# Nanobody variants against an Actinomycetes hemerythrin-like domain-containing protein

Target, a hemerythrin-like domain-containing protein from Actinomycetes (possibly a single domain): MTETPIDVVDELTADHRAALELLDEVIFSSDPQHRRDTVNTAIAEVVRHTVAEKVYLHPSMQSHLPDGDEAVQHDIAEHALLEQVMKDLGQVEVRDPEFHRLVEAMRKALREHAEHQEHHRFPHLREHVPAEELARLHAQVTHAKQAAPTRPHRDAPHAEPLHKTVDPGAGMVDRLRERLTARAHDDIDPEAIDQP

Starting nanobody, numbered sequentially along the chain: EVQLVESGGGLVQPGRSLTLSCAASGFSISDFSMTWYRQAPGKQRELVAFIGSVRIYYADSVKGRFTISRDNAKNSIYLQMNSLRPEDTALYYCAALRLTLPGPDGPEMYWGQGTQVTVSS

The predicted pose of the binder on its target:
């Protein structure tokens, strides 16, 4: 078998699919409750995704890529554009005509982010970052996501979905980002160097 | 030519089961999010079930009774409908929406013509 182990690139690619599929689901739905909950789930998915990139992927990019600092700044700019659309979505009611336009804008921005990463950033990462580091990053990201699920899991059916752990609306994006960033920094304890 | 063709509809008694099929031609469903939706006369279109590459969704009205599935090798999706009720009577459509990677972001959406399901005692 020539198949390589699953790595962080594979996991982040799956994140793009999950978030885009949630937005597709919103587009197909006519139920206001379903549209609002699904958009909030998508927002939580994207915030969790961008925090994982910031905390785990960006340091590795800076260490290994020839253009690492520029690459990180580009990703930060893309994240800021996505976050602004998501904040705007939090301010509008589902029945407002603007809601549909903002869902389409979020879908477009996320698709462009995914296209750039999957066709440029991720191949570049695999060229320059050791495969064993990409696998370790996958384990770290998977661990962080298990602590902040976006949906109830079979193993923890009573766990509250991430978007319901904070107040909704315009401030939801910032509150999610802050909570997830703080949790991730707690997991990266300097005294825990060489953890298995 | 791009087509979505539904089949498997019919008249059934309450409590019985029915399987709908949606066969795609002219494109690969593996690149698409796929749906079943239904519309009864005089009612709004209702999303029944959604299947992507990683997500499955069911409307509350059918959860536990209906199962959506995908067979990429046959380029088809299916809707297994168990414990059918008169309120499930509707024209059932499939639809496809492309996850555009790496392509441009314009919507690429295809619709079937529908298959009638009638549940009557």
């Amino acid at each position: 078998m020539t198949e390589t182990p699953i790595d962080v690139v594979d996991e982040l690619t799956a994140d793009h699919r999950a978030a885009l599929e949630l937005l597709d689901e919103v587009i197909f739905s006519s139920d206001p409750q379903h549209r609002r909950d699904t958009v909030n789930t998508a927002i939580a998915e994207v915030v969790r995704h961008t925090v994982a990139e910031k905390v785990y992927l960006h340091p590795s990019m800076q260490s290994h890529l020839p253009d690492g600092d520029e690459a990180v700044q580009h990703d930060i700019a893309e994240h800021a554009l996505l976050e602004q659309v998501m904040k705007d979505l939090g301010q509008v009611e589902v029945r407002d005509p603007e809601f549909h336009r903002l869902v389409e804008a979020m879908r477009k921005a996320l698709r462009e982010h995914a296209e750039h990463q999957e066709h440029h950033r991720f191949p570049h990462l695999r060229e320059h970052v050791p495969a064993e580091e990409l696998a370790r990053l996958h384990a770290q990201v998977t661990h962080a996501k298990q602590a902040a699920p976006t949906r109830p899991h079979r193993d923890a059916p009573h766990a509250e979905p991430l978007h319901k752990t904070v107040d909704p609306g315009a401030g939801m994006v910032d509150r999610l980002r802050e909570r997830l960033t703080a949790r991730a920094h707690d997991d990266i304890d300097p005294e825990a160097i060489d953890q298995p | 030519e791009v087509q979505l063709v539904e089949s498997g509809g019919g008249l059934v008694q309450p409590g019985r089961s029915l399987t709908l099929s949606c066969a795609a031609s002219g494109f690969s469903i593996s690149d698409f999010s796929m749906t079943w939706y239904r519309q009864a006369p005089g009612k709004q279109r209702e999303l029944v079930a959604f299947i992507g590459s990683v997500r499955i969704y069911y409307a509350d009205s059918v959860k536990g009774r209906f199962t959506i599935s995908r067979d990429n090798a046959k380029n088809s999706i299916y809707l297994q409908m168990n414990s059918l009720r008169p309120e499930d009577t509707a024209l059932y459509y499939c639809a496809a929406l492309r996850l555009t990677l790496p392509g441009p972001d314009g919507p690429e959406m295809y619709w079937g013509q529908g298959t009638q399901v009638t549940v009557s005692s």

All structures and effects on binding were computed from predictions of the interface, and none was measured.

## Round 1: S53Y/R55Y/Y57T

The CDR2 mutations S53Y/R55Y/Y57T weakened predicted binding, so the starting design remained the reference. Binder Arg55 had formed a salt bridge with target Glu25, whereas Tyr55 lay against Ala18, Leu22 and Arg151 and hydrogen-bonded to Glu45. Tyr53 lost a side-chain hydrogen bond to target Glu21, and Thr57 traded contact with His34 for hydrogen bonds to Glu25 and Arg151. The new contacts apparently did not repay the losses.

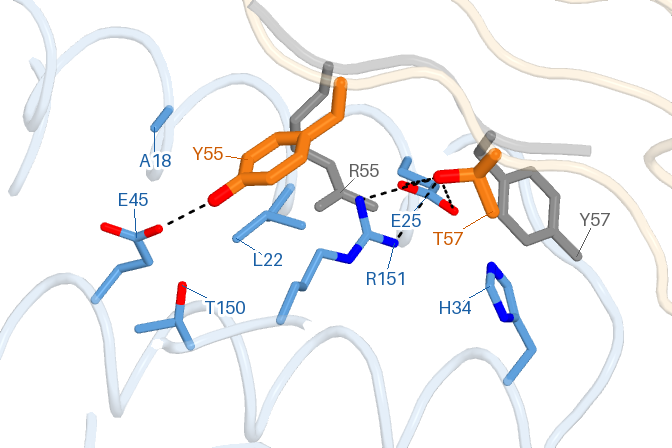
R55Y and Y57T near target Leu22, Glu25, His34 and Arg151, with old side chains gray, new ones orange and target residues blue. In every panel, a dashed line is a polar contact in that particular model; the text follows the consensus of the predictions, so the two can differ.

## Round 2: R98S

With R98S, the binder was predicted to bind better, and this variant became the reference. In CDR3, both arginine and serine hydrogen-bonded to target Arg107 through the backbone, while binder Leu101 lost contact with target Glu115. These contacts did not explain the gain.

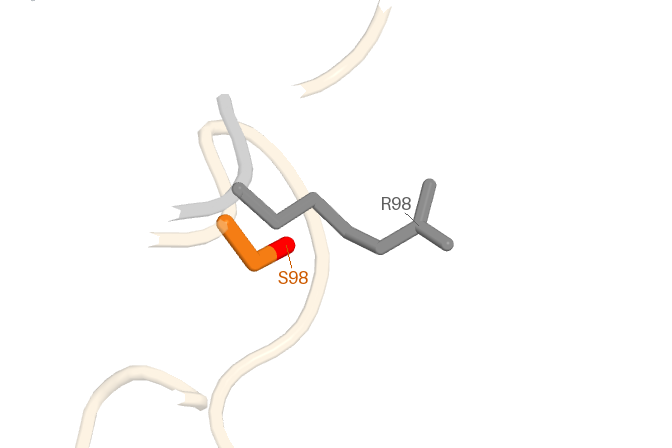
R98S, with no target residue near enough to be drawn.

## Round 3: F50L/G52N

Following F50L/G52N, predicted binding was greatly reduced, and the binder could not be placed reliably. In the reference CDR2, Phe50 had covered target Glu21, Asp24, Glu25 and Phe28, while Gly52 had just grazed Glu21. Leucine may have been a poor substitute for the broad ring, or asparagine may have crowded the target helix.

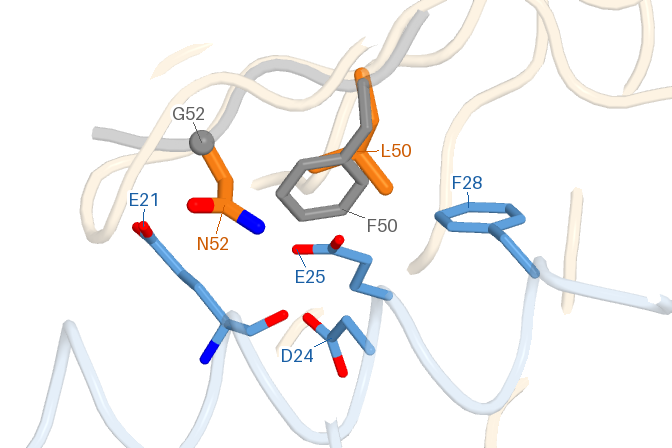
F50L/G52N overlaid on the reference pose, beside target Glu21, Asp24, Glu25 and Phe28.

## Round 4: A95Y/P107H

A95Y/P107H, applied to CDR3, yielded a far looser predicted binder with no dependable docking arrangement. Binder Ala95 had sat at the edge of target Phe28, and binder Pro107 had rested on target Arg107. There may have been too little room for tyrosine beside Phe28, although removing the proline could also have altered the loop.

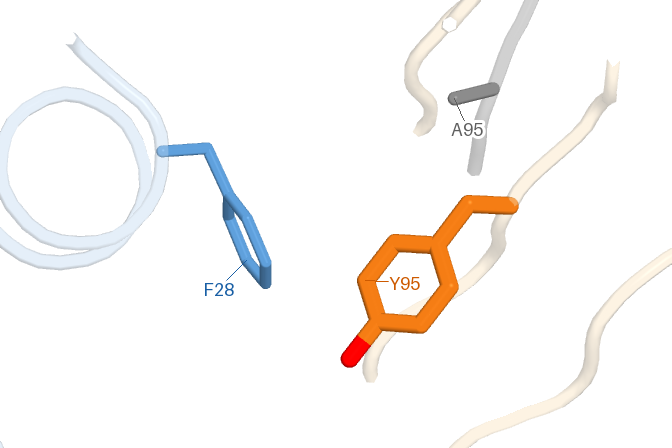
A95Y beside target Phe28.

## Round 5: Y57Q/L97H

The paired CDR2 and CDR3 mutations Y57Q/L97H sharply weakened modelled binding and left the binder's position uncertain. Tyr57 had lain against target Glu25 and His34, and Leu97 against target Asp24, Ile27 and Phe28. The more polar replacements probably packed less well, particularly on the hydrophobic Ile27 and Phe28, but neither was tested alone.

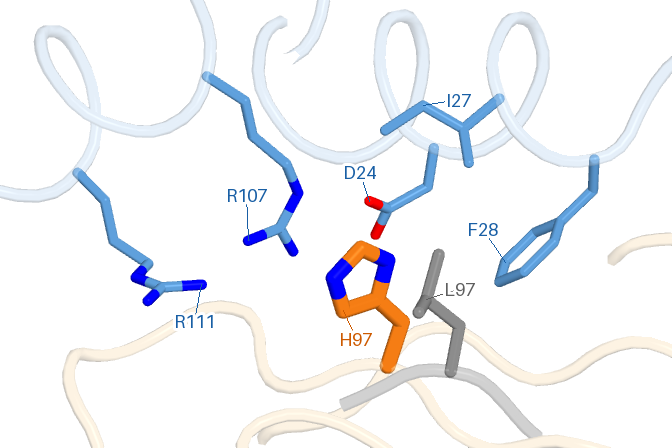
L97H among target Asp24, Ile27, Phe28, Arg107 and Arg111.

## Round 6: S53D/L99Q

Once S53D/L99Q was made, the binder was expected to bind better, and both mutations were carried forward. In CDR3, Leu99 had only skimmed a charged patch of the target, whereas Gln99 made a hydrogen bond to Glu21 and a backbone hydrogen bond to Arg111. In CDR2, Asp53 kept the backbone bond to target Glu21 but replaced serine's side-chain bond with a like-charge approach. The amide's fit to its polar surroundings seemed the likelier benefit, though it was not isolated.

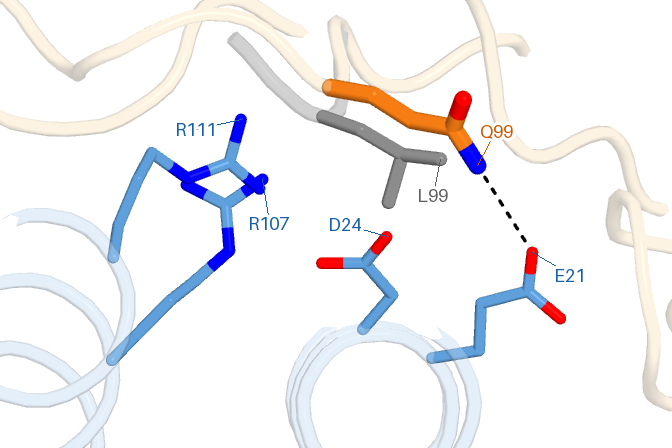
L99Q among target Glu21, Asp24, Arg107 and Arg111.

## Round 7: S33K/L97I/L101I

After S33K/L97I/L101I, computed binding fell steeply, and no trustworthy complex emerged. Ser33 in CDR1 had hydrogen-bonded to target Asp24. In CDR3, Leu97 had contacted target Asp24, Ile27, Phe28 and Arg107, and Leu101 had met Arg111 and Glu115. Lysine may have been too long despite its complementary charge, or the beta-branched isoleucines may have disturbed the loop's packing.

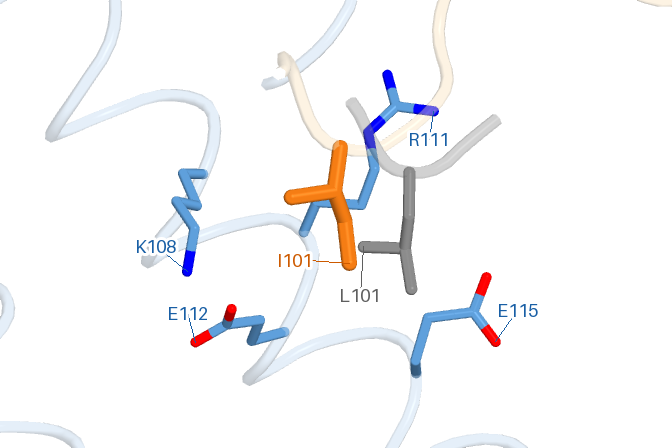
L101I overlaid on the reference pose, near target Lys108, Arg111, Glu112 and Glu115.

## Round 8: G52Y/R55W/L101E

G52Y/R55W/L101E produced a much looser predicted binder whose placement was unresolved. Tryptophan could not reproduce the salt bridge from binder Arg55 to target Glu25, and tyrosine added bulk to CDR2 beside target Glu21. Glu101 put an acid where leucine had touched target Arg111 and Glu115. Any of these could have contributed.

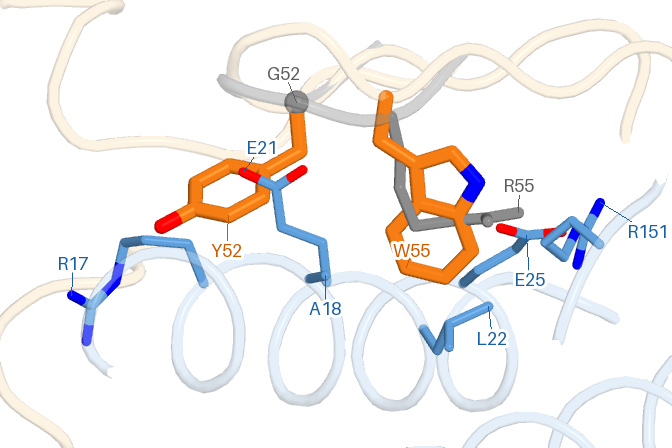
R55W and G52Y overlaid on the reference pose, near target Glu21, Leu22, Glu25 and Arg151.

## Round 9: D53S/V54E/Q99R

The triple mutation D53S/V54E/Q99R greatly weakened predicted binding. Binder Val54 had packed against target Arg17 and Ala18 and made a backbone hydrogen bond to Glu21, and Glu54 kept none of this. Arg99 lost the bonds from glutamine to target Glu21 and Arg111. Ser53 regained its side-chain bond to Glu21, and binder Glu108 formed salt bridges with target Arg107 and Arg111, but these apparently could not compensate.

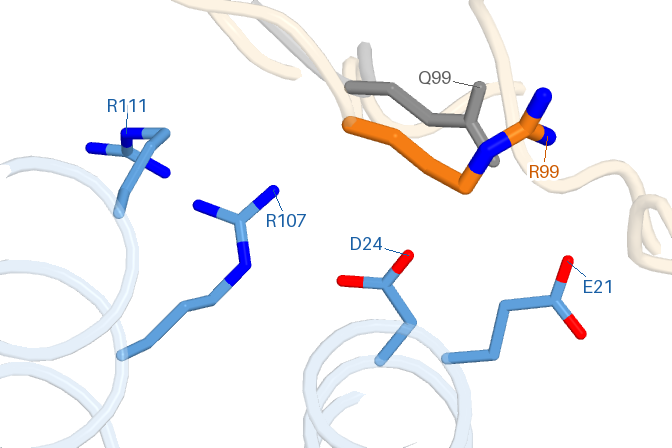
Q99R among target Glu21, Asp24, Arg107 and Arg111.

## Round 10: A95V/A96V

With A95V/A96V at the base of CDR3, the binder was predicted to bind far worse. Val95 met target Phe28 more fully than alanine had, while position 96 stayed marginal. Farther along the loop, Ser98 lost its backbone bond to target Arg107, and Gln99 its bonds to Glu21 and Arg111. The added bulk may have displaced CDR3, costing more than the local packing returned.

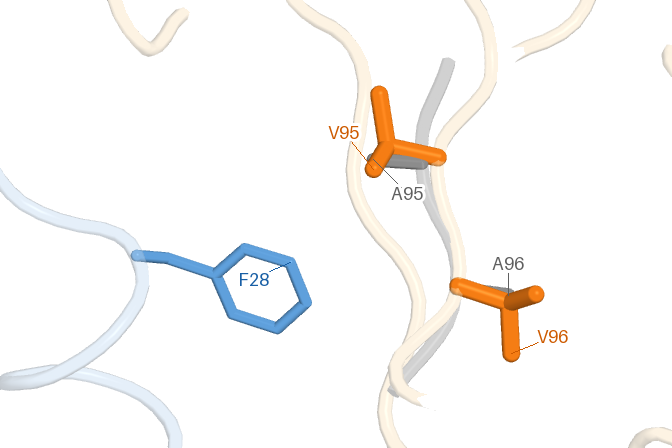
A95V/A96V beside target Phe28.

## Round 11: D53R/G106D/E108Q

Following D53R/G106D/E108Q, modelled binding was enhanced, and the variant became the reference. Arg53 kept the backbone bond to target Glu21 and removed the acid beside it, though it approached the like-charged target Arg17. In CDR3, Glu108 had lacked a stable contact, whereas Gln108 hydrogen-bonded to target Glu104 and Arg107, as suits an amide that can both donate and accept. Position 106 made no lasting contact before or after. Charge relief and the new bonds were both plausible contributors.

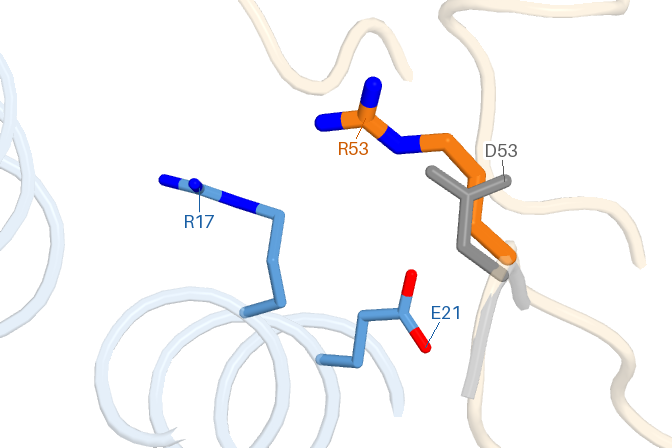
D53R near target Arg17 and Glu21.

## Round 12: F50R/Y57H/L97D

F50R/Y57H/L97D, applied to the new reference, gave a far looser computed binder without a credible bound position. Binder Phe50 and Leu97 had both packed against target Phe28, and charged replacements probably suited that ring poorly. Asp97 also risked repulsion from target Asp24, while His57 offered a smaller ring to target Glu25 and His34.

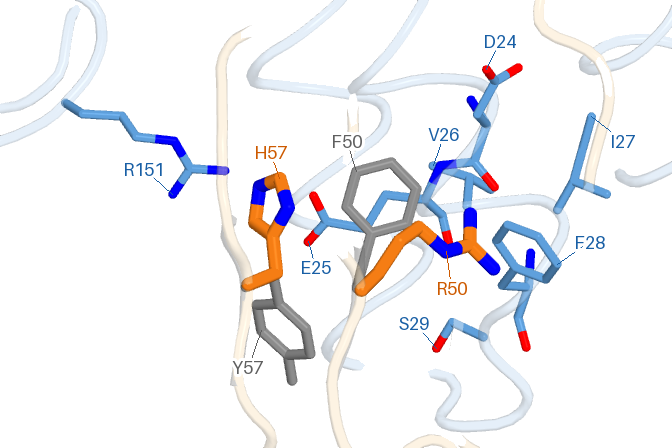
F50R and Y57H overlaid on the reference pose, near target Asp24, Glu25, Phe28 and Arg151.

## Round 13: S33D/Y57F/S98K

Spanning all three CDRs, S33D/Y57F/S98K strongly weakened predicted binding. Asp33 lost serine's hydrogen bond to target Asp24 and placed a negative charge near both Asp24 and Glu21. Binder Gln99 also lost its bond to Glu21. Because Phe57 and Lys98 preserved their predecessors' contacts, repulsion at position 33 was the simplest reading, though unproven.

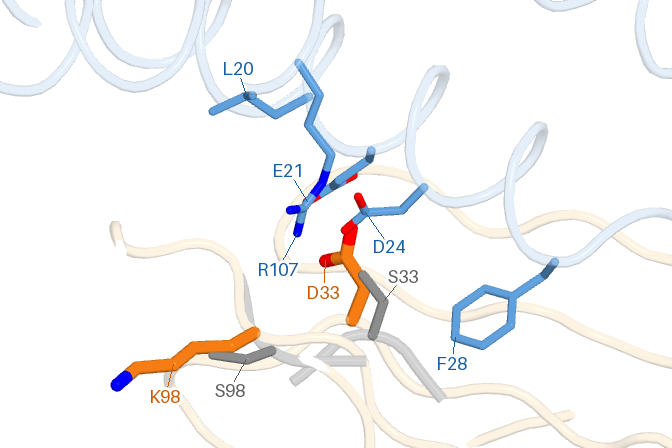
S33D and S98K near target Glu21, Asp24, Phe28 and Arg107.

## Round 14: T35V/F50N/Q108S

When T35V/F50N/Q108S was made, the binder was expected to bind much worse. Val35 in CDR1 still met target Phe28, but Asn50 only brushed Glu21 and Glu25 and no longer reached Asp24 or Phe28. Ser108 lost the hydrogen bonds to target Glu104 and Arg107, and binder Leu97 came away from target Ile27. The shorter side chains at 50 and 108 seemed unable to span the interface.

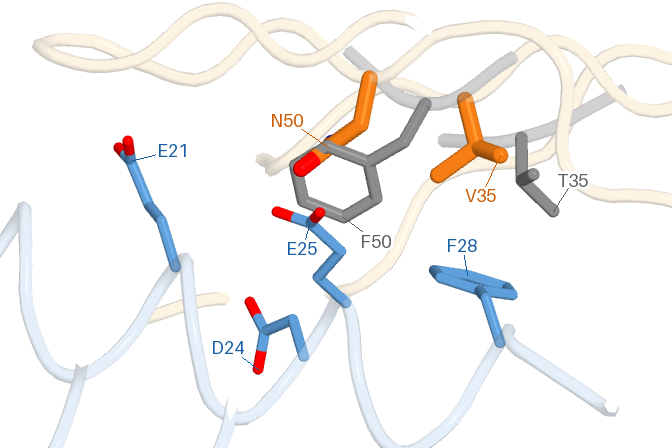
F50N and T35V near target Glu21, Asp24, Glu25 and Phe28.

## Round 15: S33N/R55K

After S33N/R55K, predicted binding dropped sharply, and the complex could not be modelled with confidence. Although conservative, the mutations altered the binder's partners for target Asp24 and Glu25. Asparagine may have been too large for the serine site, or lysine may have lacked the reach and hydrogen-bonding geometry of arginine.

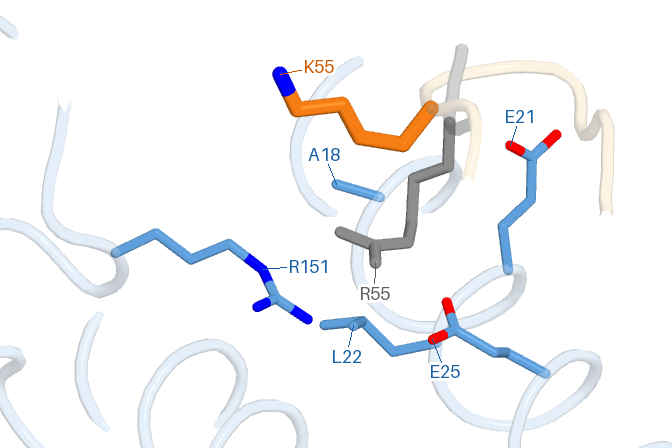
R55K overlaid on the reference pose, near target Glu21, Leu22, Glu25 and Arg151.

## Round 16: S98R/L101P/P104D

S98R/L101P/P104D yielded a binder predicted to be about equivalent to the reference, which was retained. Arg98 kept the backbone bond to target Arg107, Pro101 kept contact with Arg111 and added Glu115, and binder position 104 remained without a steady partner. Binder Gln108 lost its bond to Arg107. These CDR3 positions appeared fairly tolerant, and any cost of restoring Arg98 was absent or offset here.

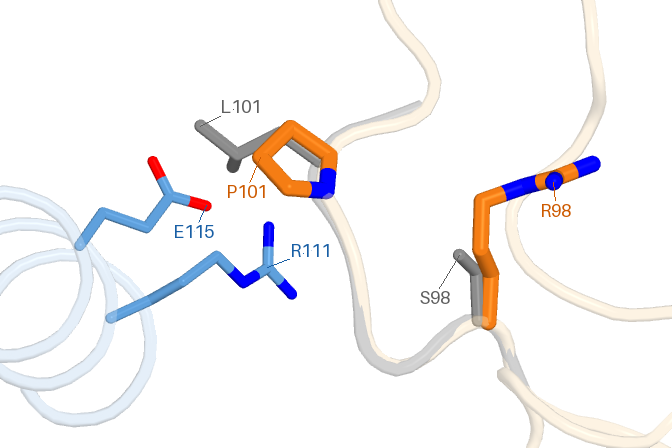
L101P and S98R with target Arg111 and Glu115.

## Round 17: Q99R/L101P/Q108D

The CDR3 mutations Q99R/L101P/Q108D greatly weakened computed binding. Salt bridges replaced the glutamines' hydrogen bonds, joining Arg99 to target Glu21 and Asp108 to target Arg107 and Arg111, while Pro101 stayed against Arg111. However, Asp108 lay near the acidic target Glu104, and binder Val54 and Arg55 lost packing against target Arg17 and Glu21, respectively. These costs, along with desolvating the new charges, may have outweighed the ion pairs.

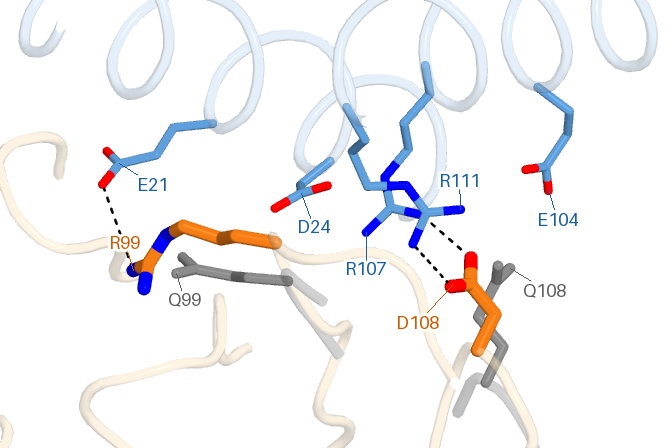
Q99R and Q108D near target Glu21, Glu104, Arg107 and Arg111.

## Round 18: R55Y/L101Y

With R55Y/L101Y, the binder was predicted to bind far worse, and it shifted on the target. As in round 1, Tyr55 gained packing and a hydrogen bond to target Glu45 but gave up the Glu25 salt bridge. Tyr101 lay on target Glu115 and Glu118 instead of Arg111, and binder Gln108 lost its bond to target Arg107. The result again suggested a need for Arg55, although that residue was never mutated alone.

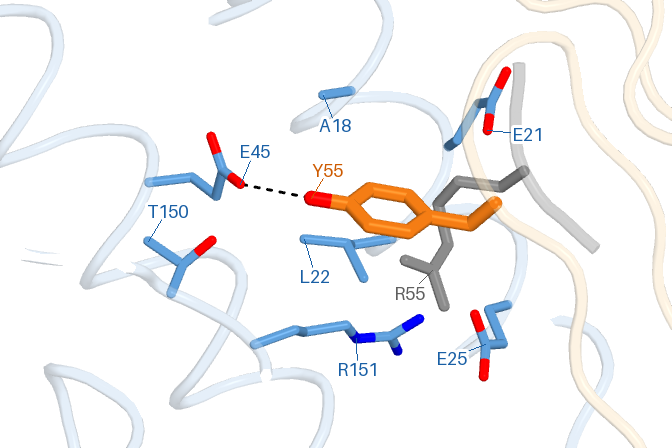
R55Y among target Glu21, Leu22, Glu25, Glu45 and Arg151.

## The final design and what the predictions favored

The best design came from round 11. It carried S53R/R98S/L99Q/G106D/E108Q relative to the start and was predicted to bind far better, with a confidently modelled interface.

Final sequence: EVQLVESGGGLVQPGRSLTLSCAASGFSISDFSMTWYRQAPGKQRELVAFIGRVRIYYADSVKGRFTISRDNAKNSIYLQMNSLRPEDTALYYCAALSQTLPGPDDPQMYWGQGTQVTVSS

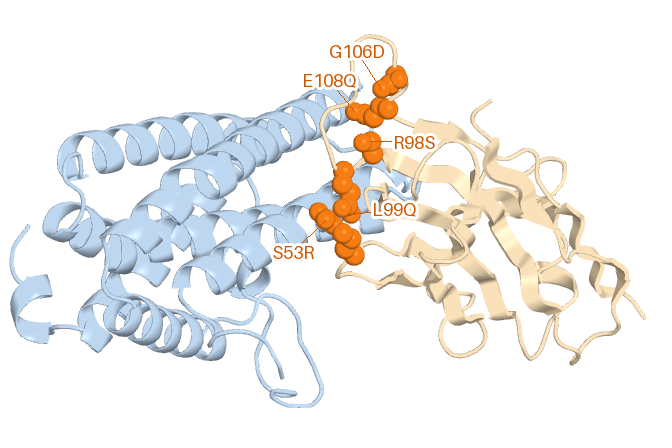
The whole final complex, with the target pale blue, the binder pale orange and side chains that differ from the start as orange spheres.

The predictions favored a binder that surrounded target Phe28 with uncharged, largely hydrophobic side chains: Thr35, Tyr37, Leu47, Phe50, Leu97 and Met109. Along the target's acidic helix, they favored a small hydrogen-bonding Ser33 against Asp24, Arg55 and an aromatic Tyr57 against Glu25, and backbone bonds from binder positions 53 to 55 to Glu21, with Val54 packed on target Arg17. Where the target's charges were mixed, neutral glutamines at binder positions 99 and 108 featured in improved designs.

Changes to avoid, by these predictions, included replacing binder Phe50, Leu97 or Arg55, enlarging Ser33, Gly52 or Ala95, and placing an acid at 33 or 54 or an arginine at 99. All were tested alongside other mutations, so their individual costs remained inferences. Binder positions 53, 98, 101, 104 and 106 tolerated at least some substitutions, but added salt bridges or packing did not improve predicted binding when the established CDR2 contacts were lost.